# A helical minibinder against ribosomal protein bS6

The target is bS6, a protein of the small ribosomal subunit, here from an unclassified member of candidate division Zixibacteria. The binding site is mainly a face of its β-sheet, together with neighbouring loops and the edge of a helix.

Target sequence: MEQKEVIGGEKLRIYETIFVLDPSLDEHAIQKEIEKVEQLIINHQGRIIKNEKWGMKKFAYPIKKKLQGYYTLVYFEGAGNIPTELERSYELNESCLRYLTVVSEEKGKQPEGEENKEVVKTNASPSE

The starting binder has 63 residues and meets this surface with its first two helices.

Starting sequence: DRRMREILRRALEQVEREFEAGRVTPRVKRNLRFILEIFEEEADDDDPDLIRARSLANKYLPQ

Computed backbone of the complex, before any changes:
Amino acid sequence: MEQKEVIGGEKLRIYETIFVLDPSLDEHAIQKEIEKVEQLIINHQGRIIKNEKWGMKKFAYPIKKKLQGYYTLVYFEGAGNIPTELERSYELNESCLRYLTVVSEEKGKQPEGEENKEVVKTNASPSE
Amino acid sequence: DRRMREILRRALEQVEREFEAGRVTPRVKRNLRFILEIFEEEADDDDPDLIRARSLANKYLPQ
């Protein structure tokens, strides 16, 4: 039967999800896409650890006729159903070119203030 | 960036473990494609991670 230590939602794990957005999106649209991902995680009782805007990066070959895309990373903690829900959302999103969600077991991530909170200042150039 | 590279290296290890366990699934193949694409964009041809990703792709993603 259920025990106190596991009733709250099975195993909680740290996940890393990377999603690559259509390069034609402006900064406002990119921010909305990031918020959509984070809200989905929160709605499934996940906890956002941090996000990072990696910016525009060239592809080795065209994807949906695009030569580059906007990369974003979100670290979160949550139950194992969240990656499945994220993948479903990414598949339905025409602005999402590629994505990767993996378990980050060895990280043992905790809410560490911020290692890298300069994402606030990513408005145009990758070197920004 | 270093962080993306570290994440992708670990993801590549997870893909390799899945393949070694015989789990050659669409999800794992999709993950490998993502990883390979980024290493192709950012790594030199002699980078060990790129070489490993290419080797796995040649074995499991002939297309």

All structures here are models, and every verdict on binding comes from computed interface scores, not experiment. Each trial makes substitutions in the best design so far, the template, and is compared with it.

## Helix 2 beside the target's Tyr61 loop

Trial 1 combines R10D with E37W, and predicted affinity falls. The binder's Glu37 forms a salt bridge with the target's Arg98. Tryptophan still lies against that arginine and reaches Phe59, Tyr61 and Ile63, but cannot pair with its charge. Position 10 has no persistent contact either way, while the binder's Arg3 loses its salt bridge to Glu52. The added hydrophobic contact apparently fails to offset the other changes, and the starting design remains the template.

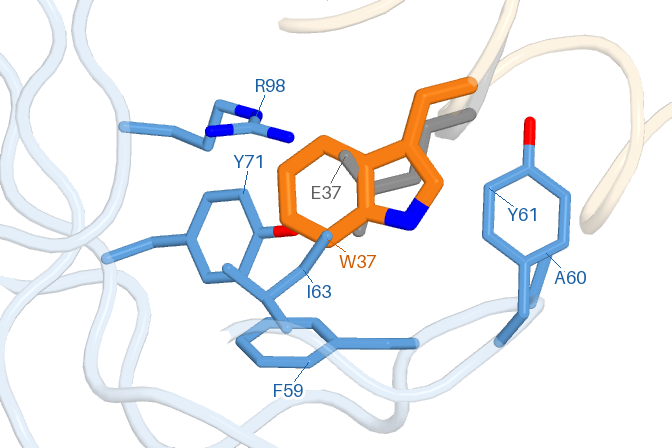
E37W near the target's Phe59, Tyr61, Ile63 and Arg98, with the old side chain gray, the new one orange and target residues blue. The close-ups each come from a single predicted structure, whose polar contacts are dashed; the discussion ignores those that don't recur across predictions.

Trial 2, D1S with E37F, leaves computed binding about level. Residue 1 only grazes the target's Lys57 as either aspartate or serine. Phenylalanine gives up Arg98 and settles against Phe59, Tyr61 and Ile63, so an aromatic contact may roughly compensate for the salt bridge. Neither substitution is kept.

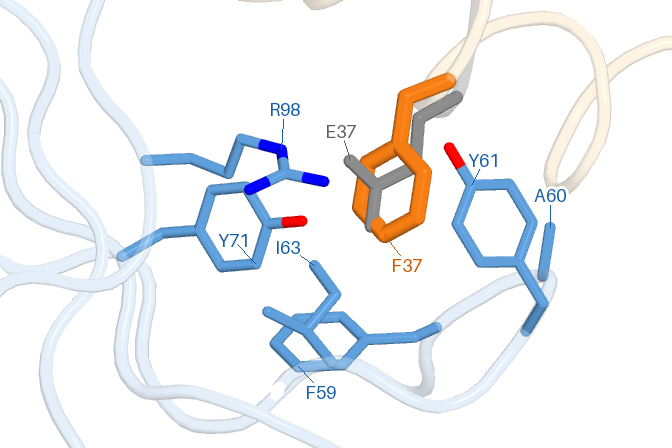
E37F with the target's Phe59, Tyr61, Ile63 and Arg98.

With R10Q and E37I, trial 3 is inferior by the score and is dropped. Gln10 gains contact with the target's Glu105, but Ile37 merely brushes Arg98. The short, branched side chain offers neither glutamate's charge nor phenylalanine's reach, which plausibly explains the result, although losing Arg10 may also matter.

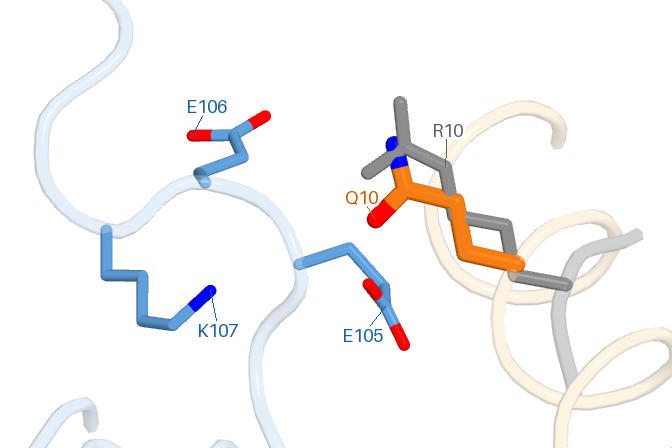
R10Q beside the target's Glu105, Glu106 and Lys107.

Trial 4 introduces E6R and E37D, and the design is predicted to bind better. Aspartate preserves the salt bridge to Arg98 while also lying against the target's Tyr61 and hydrogen bonding to it. The shorter acid thus serves two partners. Position 6 stays out of contact, so Asp37 is the likelier source of the gain, though it is not tested alone. Both substitutions enter the template.

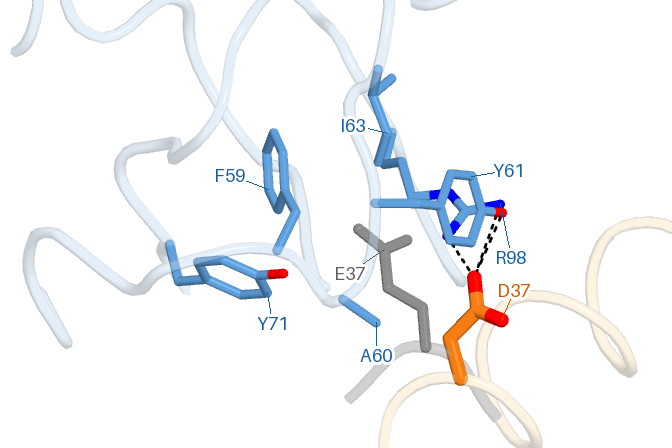
E37D among the target's Phe59, Ala60, Tyr61 and Arg98.

## The sheet face and the target's Glu87

In trial 5, A11G and P26D, predicted affinity rises. Removing the methyl group at position 11 loosens its contact with the target's Val102, and residue 26 engages the target in neither form. Elsewhere, the binder's Ile35 comes to rest on Leu100. Glycine may let the helices settle closer to the sheet, but the contacts do not establish a cause. This design becomes the template.

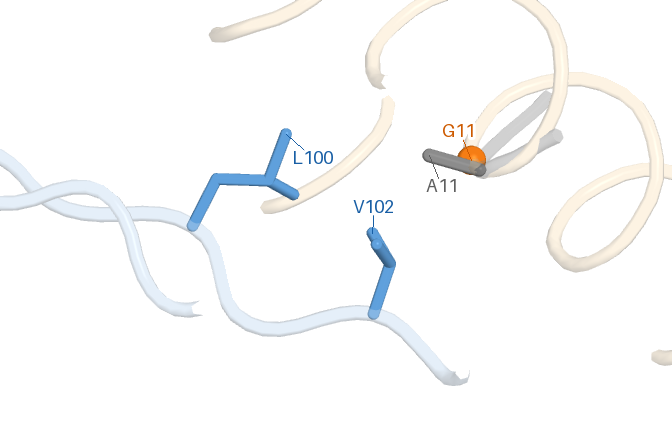
A11G opposite the target's Leu100 and Val102.

Trial 6 pairs I7N with F34I, and computed binding goes down sharply. The binder's Ile7 sits among Glu16, Ile18, Trp54 and Leu73, whereas asparagine keeps only Glu16, with a hydrogen bond. Phe34 spans Ile18, Arg98, Tyr99 and Leu100, whereas isoleucine reaches only Arg98. The pose shifts, and the binder's Asp37 loses Tyr61. Both substitutions reduce coverage of the hydrophobic centre, which one new hydrogen bond seems unable to repay. The template stands.

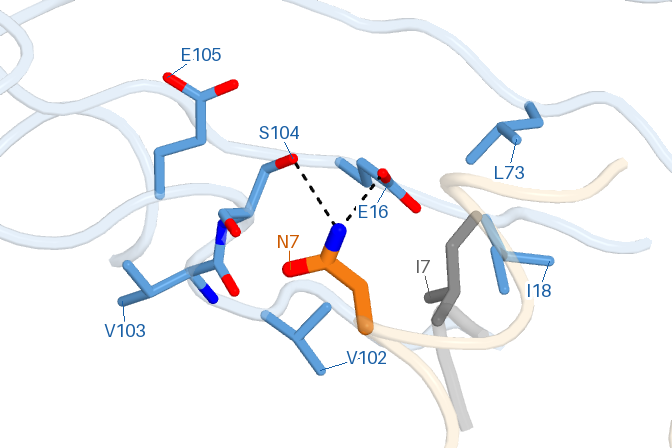
I7N with the target's Glu16, Ile18, Leu73 and Val102.

Q14N and R30G make trial 7 far inferior by the score, so neither is retained. The binder's Gln14 hydrogen bonds to the backbone of Val103, and asparagine, one methylene shorter, loses that contact. Arg30 forms a salt bridge with the target's Glu87 and both touches and hydrogen bonds to Tyr99, all of which glycine forfeits. The binder's Phe34 also loses Ile18. Two polar anchors disappear together, so their individual worth is unclear.

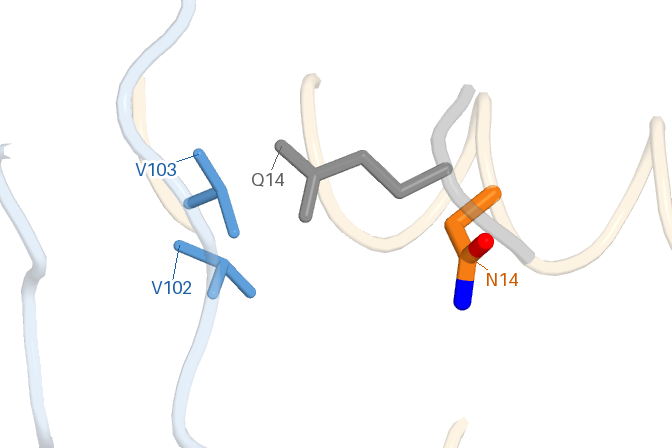
Q14N facing the target's Val102 and Val103.

For trial 8, D1S with R27K, predicted affinity is essentially unchanged. Serine gives up a marginal contact with the target's Trp54. Lysine reproduces both the packing and the salt bridge that Arg27 makes with Glu87, suggesting that either long, positive side chain will serve. The template is left as it is.

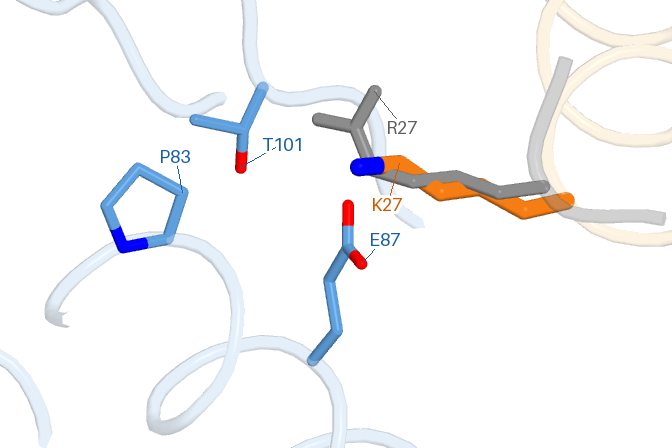
R27K near the target's Pro83, Glu87 and Thr101.

Trial 9 changes the same positions, with D1I and R27H, and is predicted to bind much worse. Histidine hydrogen bonds to Glu87 but, being shorter and mostly neutral, loses the salt bridge and packing. Beside the lysine result, this suggests that charge and reach matter here. However, Ile1 makes no lasting contact and the binder's Arg3 loses Trp54, so the N-terminus may contribute. Both are discarded.

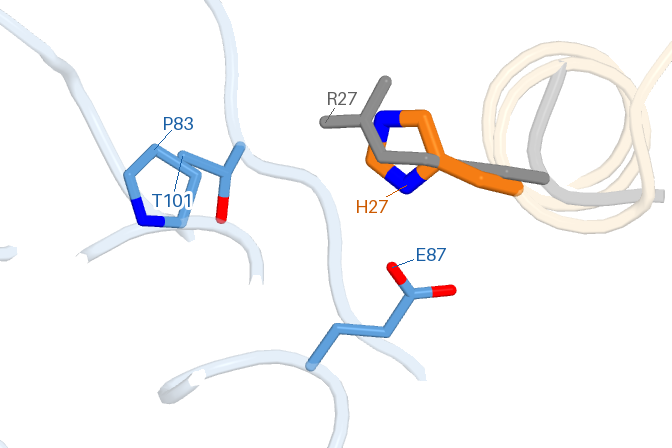
R27H alongside the target's Pro83, Glu87 and Thr101.

Trial 10 brings G11N and E42T, and predicted affinity falls steeply. Asparagine makes fuller contact with Val102 than glycine does, yet the binder's Ile7 loses Ile18 and Gln14 loses its hold on Val103. The extra bulk may prop helix 1 away from the sheet. Threonine also removes the salt bridge from the binder's Glu42 to Lys57. The template keeps Gly11 and Glu42.

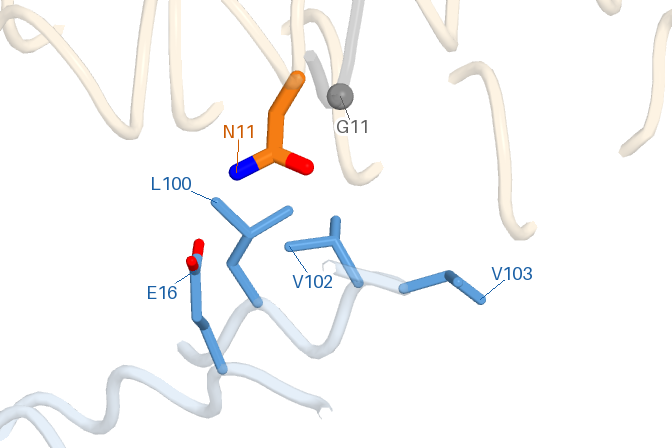
G11N with the target's Glu16, Leu100, Val102 and Val103.

With R10K and D37N in trial 11, computed binding goes down by a wide margin, and the pair is rejected. Lys10 rests against the target's Glu105, which arginine only skims. Asn37 retains the Tyr61 contacts and adds a hydrogen bond to the backbone of Ala60, but loses the Arg98 salt bridge. Charge probably matters for a small polar residue here. Still, every unfavourable trial at position 37 also replaces Arg10, so the two effects cannot be separated.

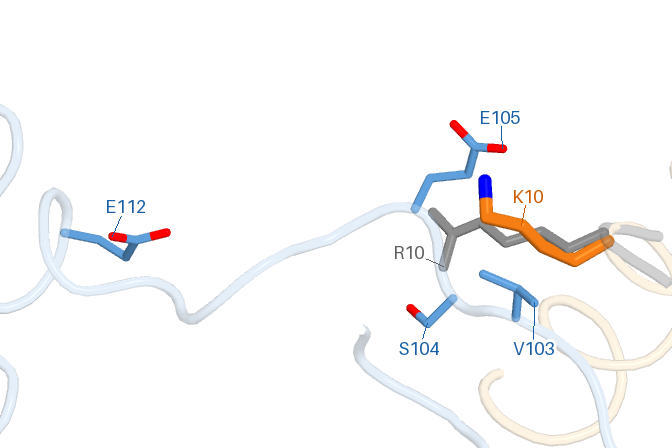
R10K near the target's Ser104, Glu105 and Glu112.

Trial 12, I7M with R30I, is markedly inferior by the score. Methionine spreads onto the target's Thr17, Leu100 and Val102 while giving up Trp54. Ile30 loses Glu87 and Tyr99 and only grazes Glu91. As in trial 7, removing Arg30 accompanies a large decline, which points to that residue without clearing methionine. The template is unchanged.

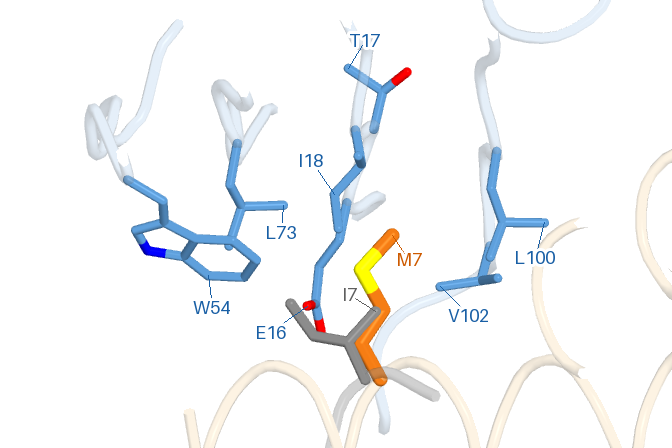
I7M among the target's Glu16, Ile18, Trp54, Leu73, Leu100 and Val102.

## The N-terminus and the rim of the site

Trial 13 makes D1N and L8V, and computed binding goes up. Asn1 lies against the target's Trp54, which aspartate scarcely reaches; a neutral amide may sit more comfortably on the indole than a carboxylate. Position 8 has only slight contact with Leu100 before and after, so any effect of valine is probably indirect. The two are carried forward together.

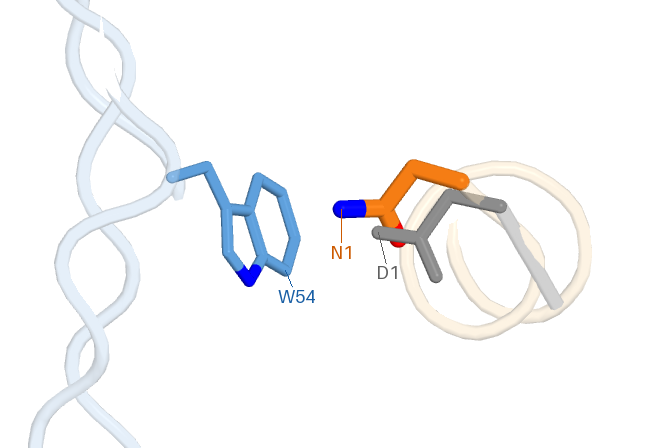
D1N beside the target's Trp54, with the old binder laid onto the new pose.

In trial 14, E18D and R33E, the design is predicted to bind far worse. Position 18 stays clear of the target, and Glu33 gains a salt bridge to Arg98 where Arg33 has no regular partner. These contacts do not explain the decline, though a second acid might compete with the binder's Asp37. Neither substitution is adopted.

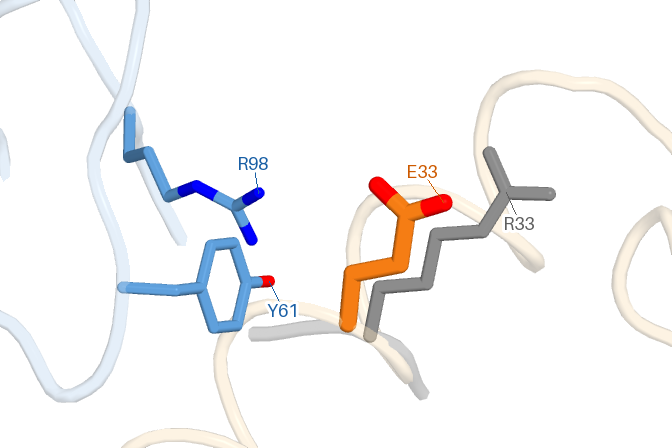
R33E with the target's Tyr61 and Arg98.

Trial 15 joins Q14R to R33E, and predicted affinity falls heavily. Arg14 loses glutamine's hydrogen bond and packing at Val103, and this time Glu33 finds no partner. The pose moves, separating the binder's Ile7 from Trp54 and Arg27 from Glu87. Arginine may fit poorly at the strand edge, but Glu33 is also suspect after trial 14. The template stays.

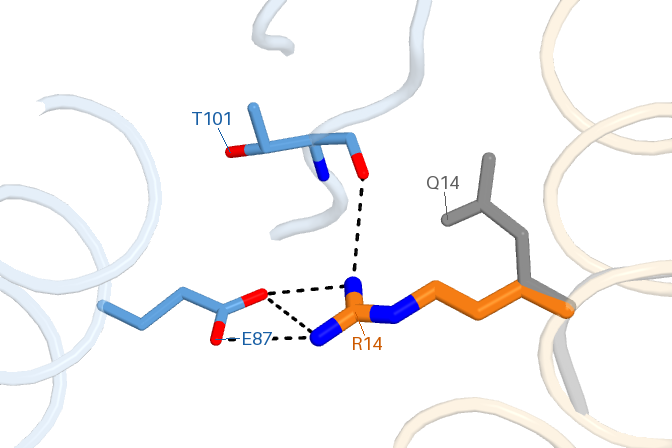
Q14R with the target's Glu87 and Thr101, the old binder being laid onto the new pose.

Trial 16, Q14R with E41R, is much inferior by the score and is set aside. Arg14 again misses Val103. The binder's Glu41 nestles against Phe59 and Ala60 and hydrogen bonds to the Ala60 backbone; arginine trades all this for a hydrogen bond to the backbone of Lys58. Its charge may also suit this lysine-rich stretch poorly. The pose shifts, and the binder's Asp37 loses Tyr61 while Arg30 loses its packing against Tyr99.

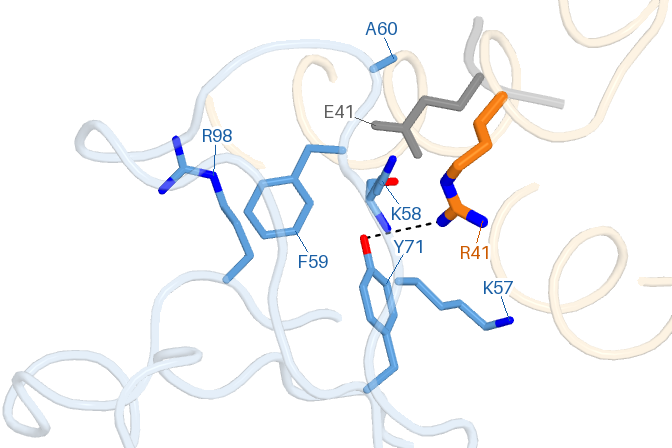
E41R near the target's Lys57, Lys58, Phe59 and Ala60.

## What the target asks of a binder

The best design comes from trial 13 and carries D1N, E6R, L8V, A11G, P26D and E37D. It is predicted to bind far better than the start, with a confidently modelled interface.

Final sequence: NRRMRRIVRRGLEQVEREFEAGRVTDRVKRNLRFILDIFEEEADDDDPDLIRARSLANKYLPQ

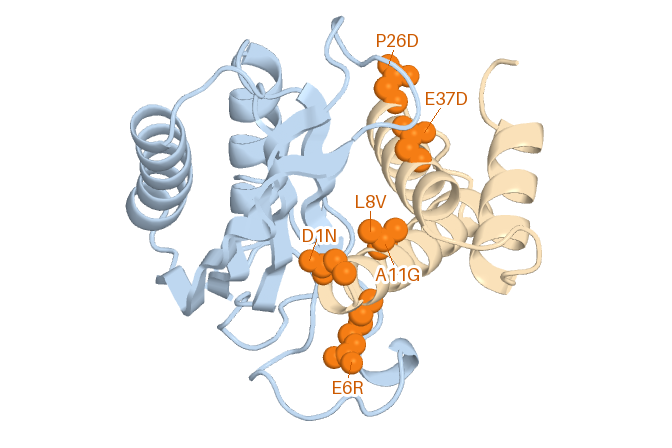
The final complex, with the target pale blue, the binder pale orange and side chains that differ from the start as orange spheres.

The predictions favor a hydrophobic centre, with the binder's Ile7 and Phe34 covering the sheet around Ile18, Leu73 and Leu100, supported by Met4, Ile35 and Ile38. They also favor a very small residue at position 11, opposite Val102, and asparagine at position 1 against Trp54.

Around that centre, the preferred binder has Gln14 reaching the Val103 backbone, arginine or lysine at 27 for Glu87, and Arg30 on Tyr99. Its Arg10 pairs with Glu16 and Glu105 in the final model. Acids suit the other end of helix 2: Asp37 for Tyr61 and Arg98, Glu41 for the Ala60 backbone, and Glu42 for Lys57.

Since all substitutions come in pairs, these preferences are inferences. The predictions argue against shrinking Phe34, making position 7 polar, enlarging position 11, placing an acid at 33, or replacing Gln14 or Arg30, and an added contact seldom appears to compensate for a lost anchor.